The binder covers a mixed surface on its target, an archaeal DUF3303 domain-containing protein. Helices present aliphatic and aromatic side chains among charged ones, while strands and loops add further aromatic rings, a leucine and lysines. All structures and binding effects described here are computed, not measured.

Target sequence: MRIYVYDVKAEHSSNPRRVKFFKELFGYAYKWKNKEGKTLKGQKLGLVDFYGCDRAGDSAILVQDEHAEVFNAFFKKYKDIVKCRVFVVVEEENI

Starting design, a 65-residue minibinder: NLEERAKEVIRQAGSDPREQIRVLQAEIDELRRQRDDDNAGEVDNIIDVLQWQKDLPETILAERQ

In silico complex, binder last:
Amino acid sequence: MRIYVYDVKAEHSSNPRRVKFFKELFGYAYKWKNKEGKTLKGQKLGLVDFYGCDRAGDSAILVQDEHAEVFNAFFKKYKDIVKCRVFVVVEEENI
Amino acid sequence: NLEERAKEVIRQAGSDPREQIRVLQAEIDELRRQRDDDNAGEVDNIIDVLQWQKDLPETILAERQ
């Protein structure tokens, strides 16, 4: 298992790609109307939903090792606005 | 329902980028066949997500060449 600890670079806090980064990683709720005009709700899935990731904190996610290549590619896509450190988790202890 | 099916599709593909692309494209194609006036909004949103999810394994394969 790996922990990805990320942070949006301060100089990019207003960059429109910041919102896109969070939407792609975590998904977002949306609404749509069927042909009868009834409002329906849905969830647009993010990477963490597809790959079953846990959150380890506000800016930290736990990724299974078999999914690391996908997440590495994702954070590389956003490396201009997001800094990320990746740690291989040897053991998790509850204190 | 369609969202849970999409999650199952990627779970079945495992970690192989080629299989991920194949399975995601197959689900997109099936959703296009099932699209109608009653489900168009949900189907279109799920297709958008699947297209985006397919871009990452495609990028991984392109970098390996």

Each step makes one substitution in the best design so far, called the reference, and is judged against it.

## Step 1: glutamate 3 to asparagine

Binder Glu3 lies in the first helix. Its contacts are unknown, because the starting design cannot be placed reliably on the target. With asparagine here, predicted target engagement improves greatly, and the variant becomes the reference.

Asn3 hydrogen-bonds to the backbone of target Gln43 and rests against target Leu45. A short, neutral amide can donate a hydrogen bond where glutamate cannot, which may help settle the binder in one position.

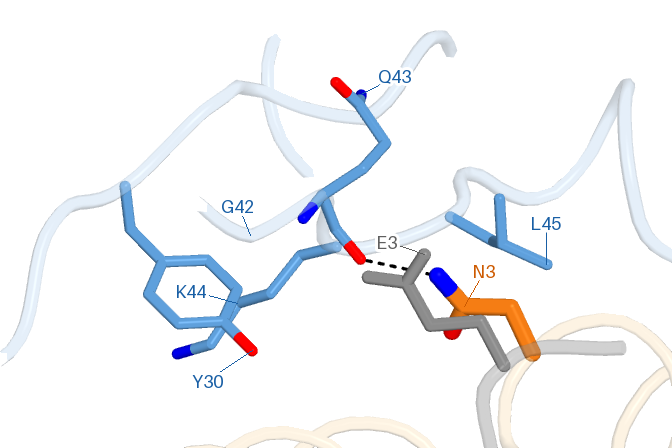
Glutamate 3 to asparagine, with the old side chain in gray, the new one in orange, and target residues including Gln43, Lys44 and Leu45 in blue. These views use one predicted model apiece and draw its polar contacts as dashes; the description keeps to bonds found in a majority of the models.

## Step 2: asparagine 45 to histidine

Binder Asn45, in the third helix, lies against target Tyr30 and Lys44 and hydrogen-bonds to the lysine. Histidine renders the binder less sticky in the model, so the reference stands.

His45 touches both residues but lacks the hydrogen bond. That loss probably outweighs a new contact elsewhere, between binder Lys7 and target Asp49.

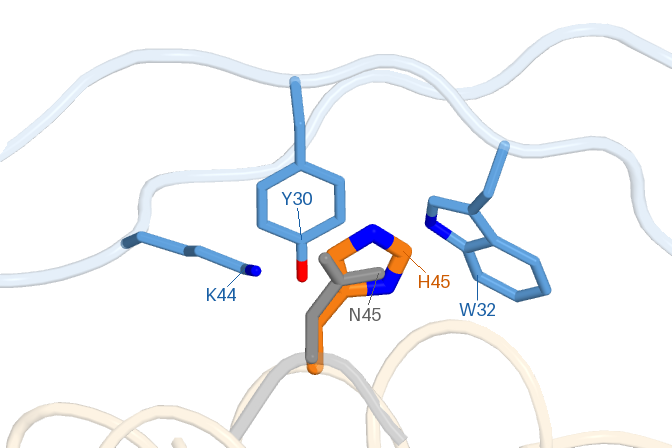
Asparagine 45 to histidine, with target Tyr30, Trp32 and Lys44.

## Step 3: valine 49 to glutamine

Binder Val49, in the third helix, packs against target Lys44 and Phe50. When glutamine is tried, modelled binding drops, and valine stays.

Gln49 keeps both contacts and also reaches target Leu45, hydrogen-bonding to its backbone. The added bond may not repay the cost of fitting a longer, polar side chain into a site suited to a small hydrophobic one.

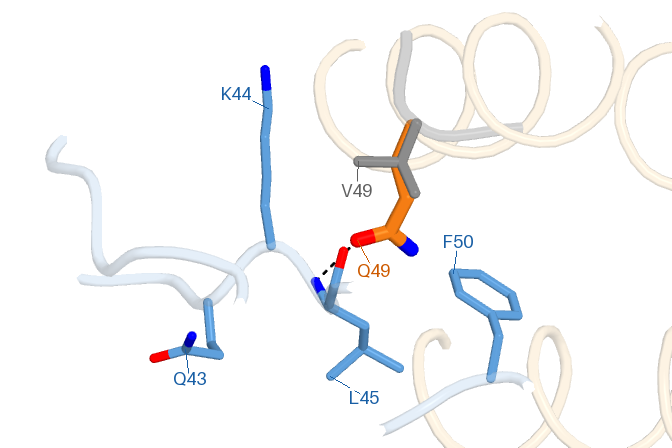
Valine 49 to glutamine, with target Lys44, Leu45 and Phe50.

## Step 4: valine 49 to isoleucine

This substitution adds one carbon to binder Val49, where it meets target Lys44 and Phe50. Introducing isoleucine sharply decreases predicted affinity, and it is not kept.

Ile49 has the same partners, but its surroundings change. Binder Asp48 loses its salt bridge to target Lys44 and binder Leu50 leaves target Phe50, although binder Trp52 gains a hydrogen bond to target Glu24. The extra bulk seems to disturb neighboring interactions.

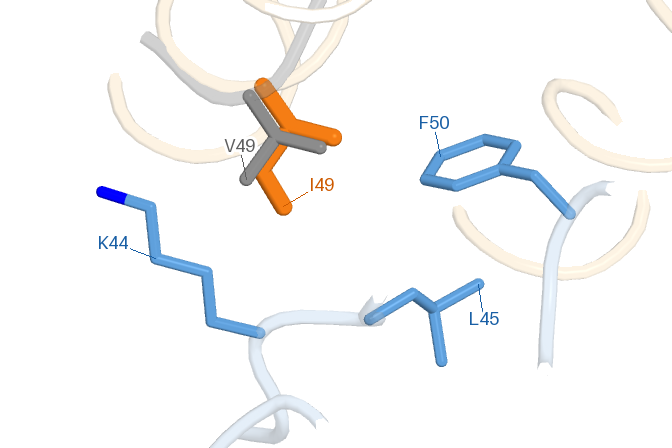
Valine 49 to isoleucine, with target Lys44, Leu45 and Phe50.

## Step 5: leucine 50 to arginine

Binder Leu50, in the third helix, sits against target Phe50. The model suggests that arginine severely hinders recognition of the target, and leucine is retained.

The variant has no dependable bound arrangement. A long, charged side chain is probably a poor replacement for hydrophobic packing on this ring.

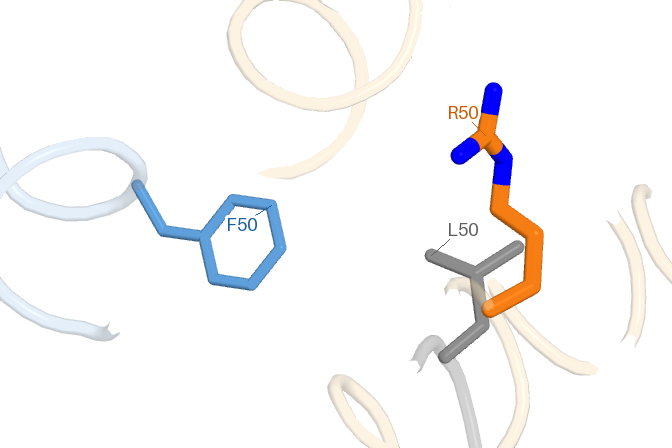
Leucine 50 to arginine, with target Phe50.

## Step 6: leucine 56 to isoleucine

Further along the third helix, binder Leu56 meets a hydrophobic patch of target Leu47, Val70, Ala73 and Phe74. With isoleucine in place, the binder is predicted to roughly match the reference, which stays unchanged.

Ile56 touches only target Leu47 and Val70. Hydrophobic contact with this part of the patch appears sufficient.

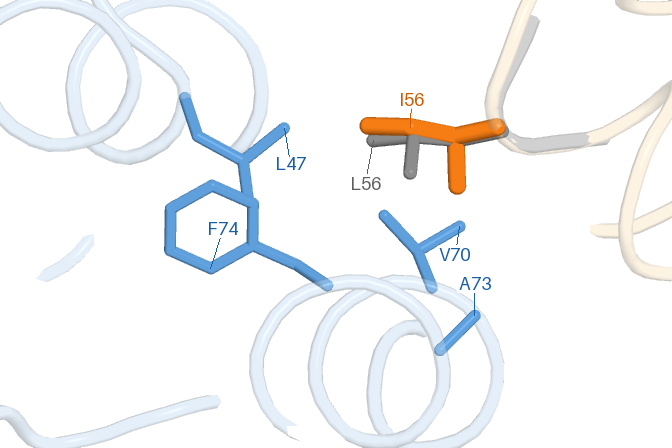
Leucine 56 to isoleucine, with target Leu47, Val70, Ala73 and Phe74.

## Step 7: leucine 56 to lysine

Lysine now replaces binder Leu56 opposite target Leu47, Val70, Ala73 and Phe74. Computed target engagement is greatly reduced relative to the reference, and the substitution is discarded.

The binder can no longer be positioned with confidence. The likely cause is the cost of burying a charge among nonpolar side chains.

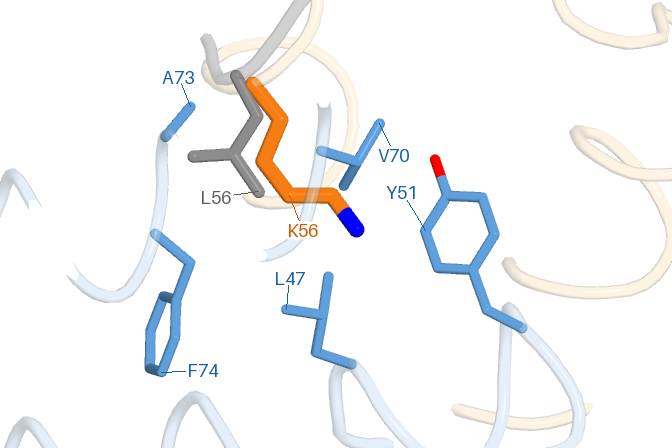
Leucine 56 to lysine, laid onto the earlier design's pose, with target Leu47, Val70, Ala73 and Phe74.

## Step 8: lysine 7 to aspartate

Binder Lys7, in the first helix, leans on target Leu45. Aspartate is expected to make the binder far less sticky, so lysine remains.

No reliable complex emerges. Aspartate lacks lysine's long aliphatic stem and would bring a negative charge near target Asp49; either could contribute.

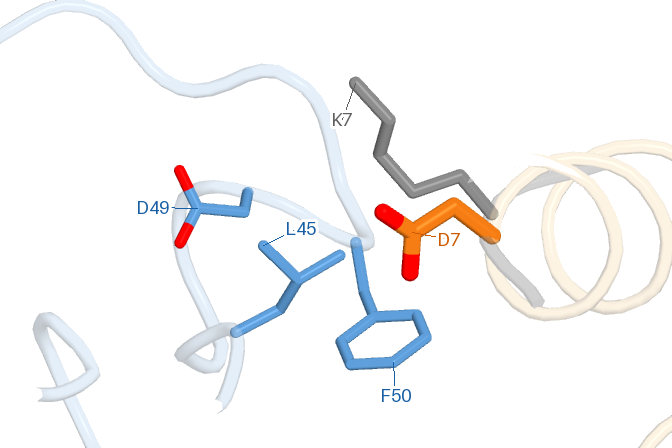
Lysine 7 to aspartate, laid onto the earlier design's pose, with target Leu45, Asp49 and Phe50.

## Step 9: glutamine 20 to asparagine

Binder Gln20, in the second helix, only grazes target Tyr51 and Val70. With the shorter amide, binding falls in the model, and the reference holds.

Asn20 still brushes target Tyr51 but no longer reaches Val70. So faint a contact does not clearly explain the decline.

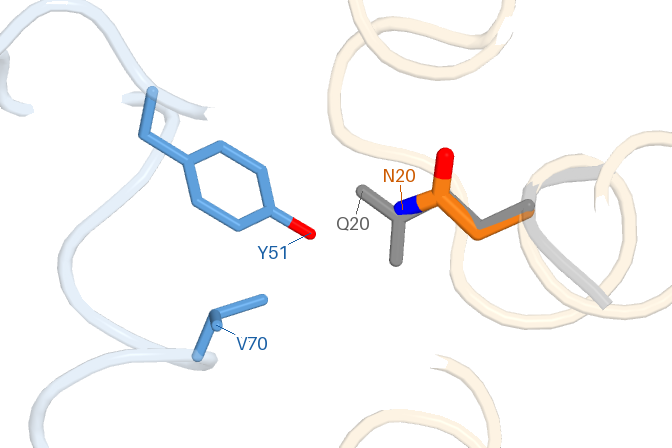
Glutamine 20 to asparagine, with target Tyr51 and Val70.

## Step 10: leucine 56 to methionine

This substitution puts an unbranched hydrophobic side chain where binder Leu56 contacts target Leu47, Val70, Ala73 and Phe74. Introducing methionine decreases predicted affinity, and leucine is kept.

Met56 retains all these partners except Leu47. Since the tolerated isoleucine preserves that contact, target Leu47 may matter more than Ala73 or Phe74. Methionine's flexibility could also carry a cost.

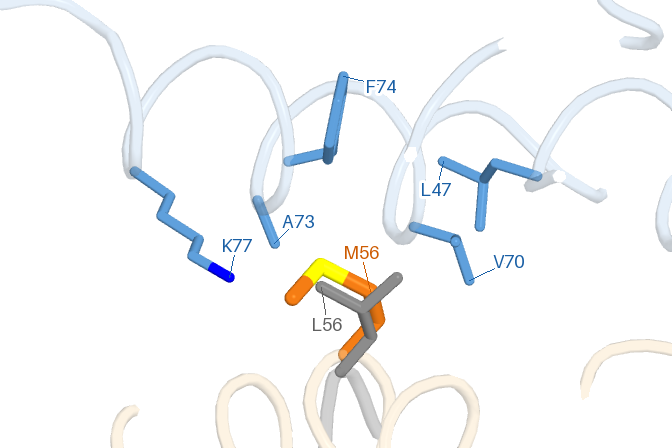
Leucine 56 to methionine, with target Leu47, Val70, Ala73 and Phe74.

## Step 11: glutamate 42 to proline

Binder Glu42, early in the third helix, makes glancing contact with target Tyr30 and Trp32. The model suggests that proline hinders recognition, and it is not adopted.

Pro42 packs against target Trp32 but loses Tyr30. Proline restricts the backbone and lacks an amide hydrogen, so it may distort the start of the helix.

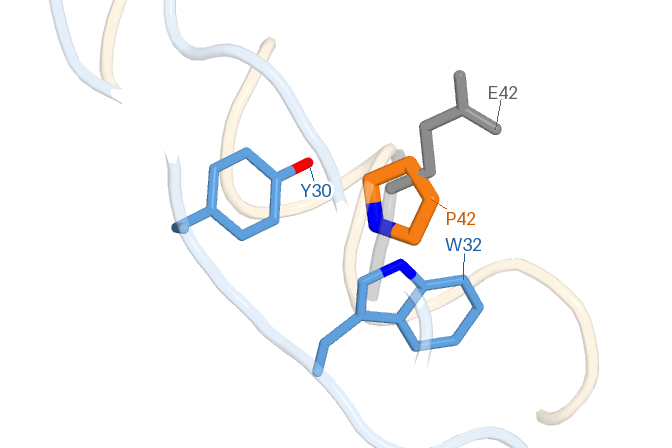
Glutamate 42 to proline, with target Tyr30 and Trp32.

## Step 12: glutamate 63 to valine

Near the end of the third helix, binder Glu63 forms a salt bridge with target Lys76. With valine in place, the binder is predicted to underperform the reference, so glutamate stays.

Val63 makes no lasting contact with the target. The lost charge pair is the simplest explanation.

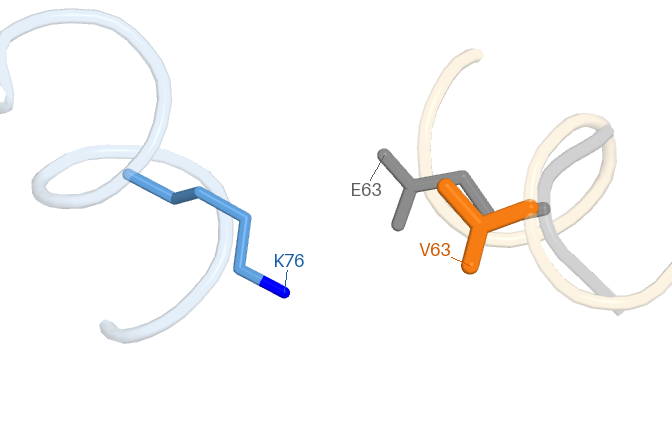
Glutamate 63 to valine, with target Lys76.

## Step 13: aspartate 37 to serine

Binder Asp37 sits in a loop, in marginal contact with target Lys35. With serine, computed target engagement is comparable to that of the reference, which is retained.

Ser37 touches the lysine just as lightly. The charge at this peripheral position appears to contribute little.

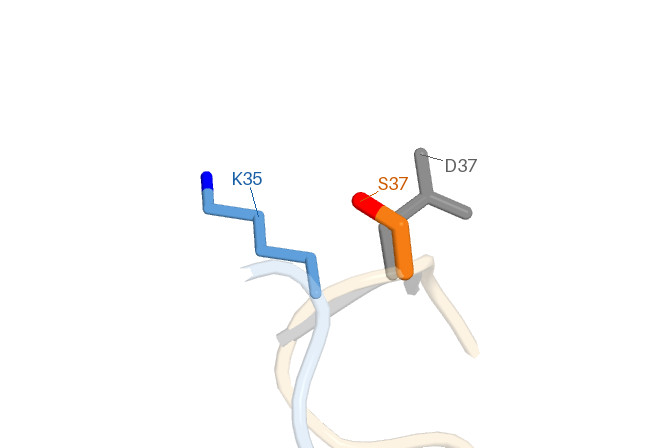
Aspartate 37 to serine, with target Lys35.

## Step 14: asparagine 45 to tryptophan

A large aromatic side chain replaces binder Asn45, which contacts target Tyr30 and hydrogen-bonds to target Lys44. Tryptophan renders the modelled binder much less sticky and is set aside.

Trp45 lies against both residues, but its hydrogen bond goes to target Tyr30. As with histidine, the bond to Lys44 is missing, and the greater bulk may deepen the penalty.

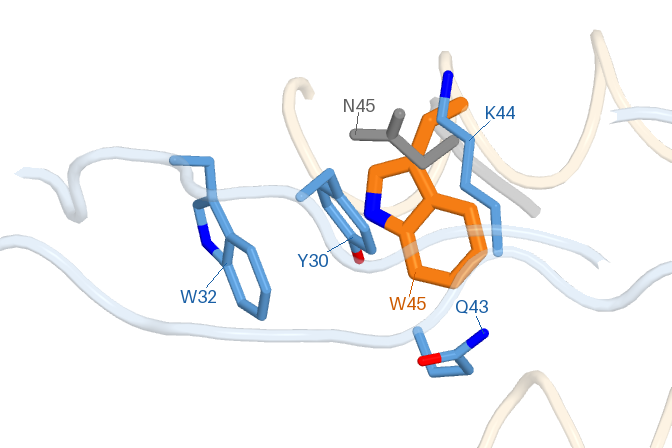
Asparagine 45 to tryptophan, with target Tyr30, Trp32 and Lys44.

## Step 15: isoleucine 10 to valine

Binder Ile10, in the first helix, packs against target Phe50 and Tyr51. When valine is tried, modelled binding rises, and this variant, which also carries Asn3, becomes the reference.

Val10 touches the same rings, so the contacts alone do not explain the gain. Removing one carbon may let the helix sit more comfortably against them.

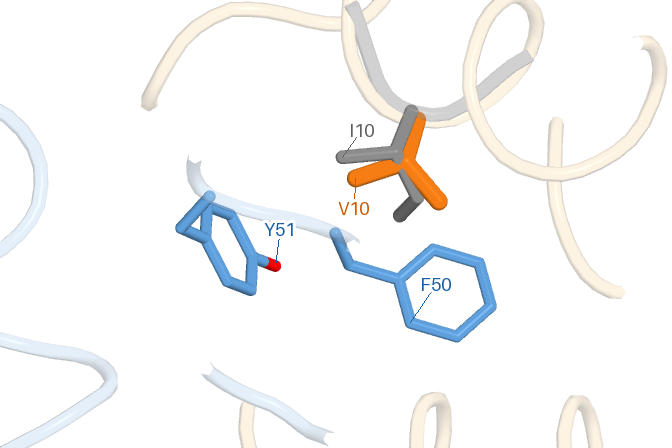
Isoleucine 10 to valine, with target Phe50 and Tyr51.

## Step 16: asparagine 45 to histidine, with Val10

In the new reference, binder Asn45 still rests on target Tyr30 and Lys44 and hydrogen-bonds to the latter. Introducing histidine decreases predicted affinity, and asparagine remains.

His45 again keeps the packing and loses the hydrogen bond. The same result in a second background supports the inference that this bond matters.

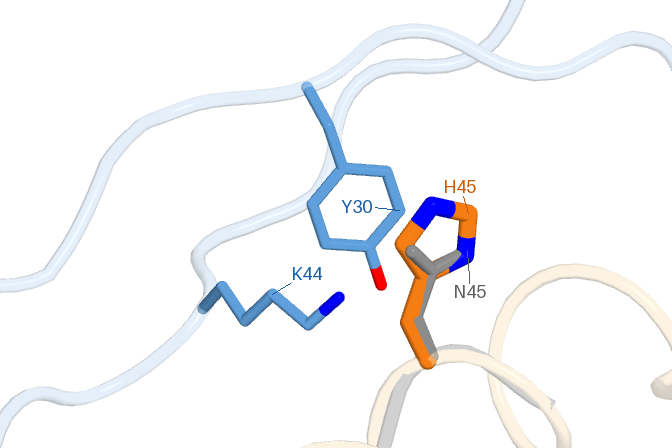
Asparagine 45 to histidine, with target Tyr30 and Lys44.

## Step 17: lysine 7 to leucine

Binder Lys7 now contacts target Phe50 as well as Leu45. The model suggests that leucine has little effect on recognition, and the reference is unchanged.

Leu7 keeps both contacts and adds target Asp49. Taken with the aspartate result, this implies that the position needs aliphatic packing more than a positive charge.

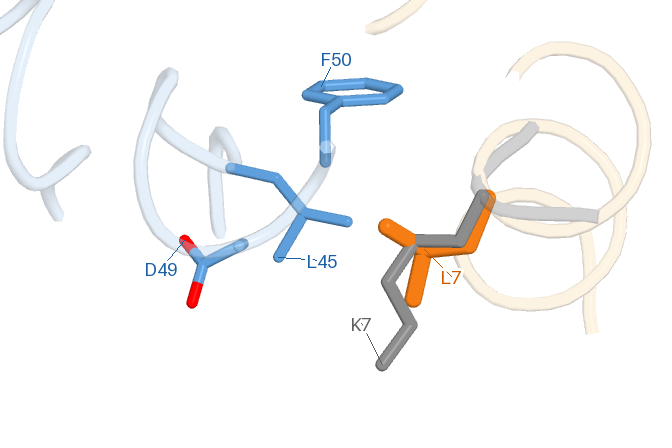
Lysine 7 to leucine, with target Leu45, Asp49 and Phe50.

## The best design

The best design carries glutamate 3 to asparagine and isoleucine 10 to valine. It is predicted to bind far better than the starting design, with a confidently modelled interface.

Final sequence: NLNERAKEVVRQAGSDPREQIRVLQAEIDELRRQRDDDNAGEVDNIIDVLQWQKDLPETILAERQ

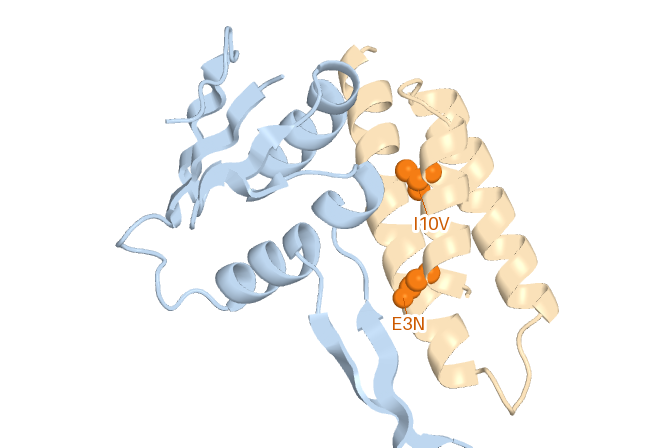
The final complex, with the target in pale blue, the binder in pale orange, and side chains that differ from the start as orange spheres.

## What the target wants

The predictions favor closely fitted nonpolar contacts around target Phe50, which is met by binder Ala6, Lys7, Val10, Val49, Leu50 and Gln53. Valine is preferred at binder positions 10 and 49, leucine at 50, and a side chain with an aliphatic stretch at 7. A second patch calls for leucine or isoleucine at binder position 56, reaching target Leu47 and Val70, with binder Ile60 packing nearby.

Among polar contacts, the predictions favor binder Asn3 against the backbone of target Gln43, binder Asn45 bonded to target Lys44, and binder Glu63 paired with target Lys76. Binder Asp38, Asp48 and Arg64 form modelled salt bridges with target Lys35, Lys44 and Glu69, respectively, although no substitution tests them directly.

On the binder, the predictions argue against positive charge at positions 50 and 56, aspartate at 7, extra bulk at 45 and 49, methionine at 56, proline at 42, and shortening Gln20. They also caution against valuing a new hydrogen bond for its own sake when it comes at the cost of an existing bond or a close fit.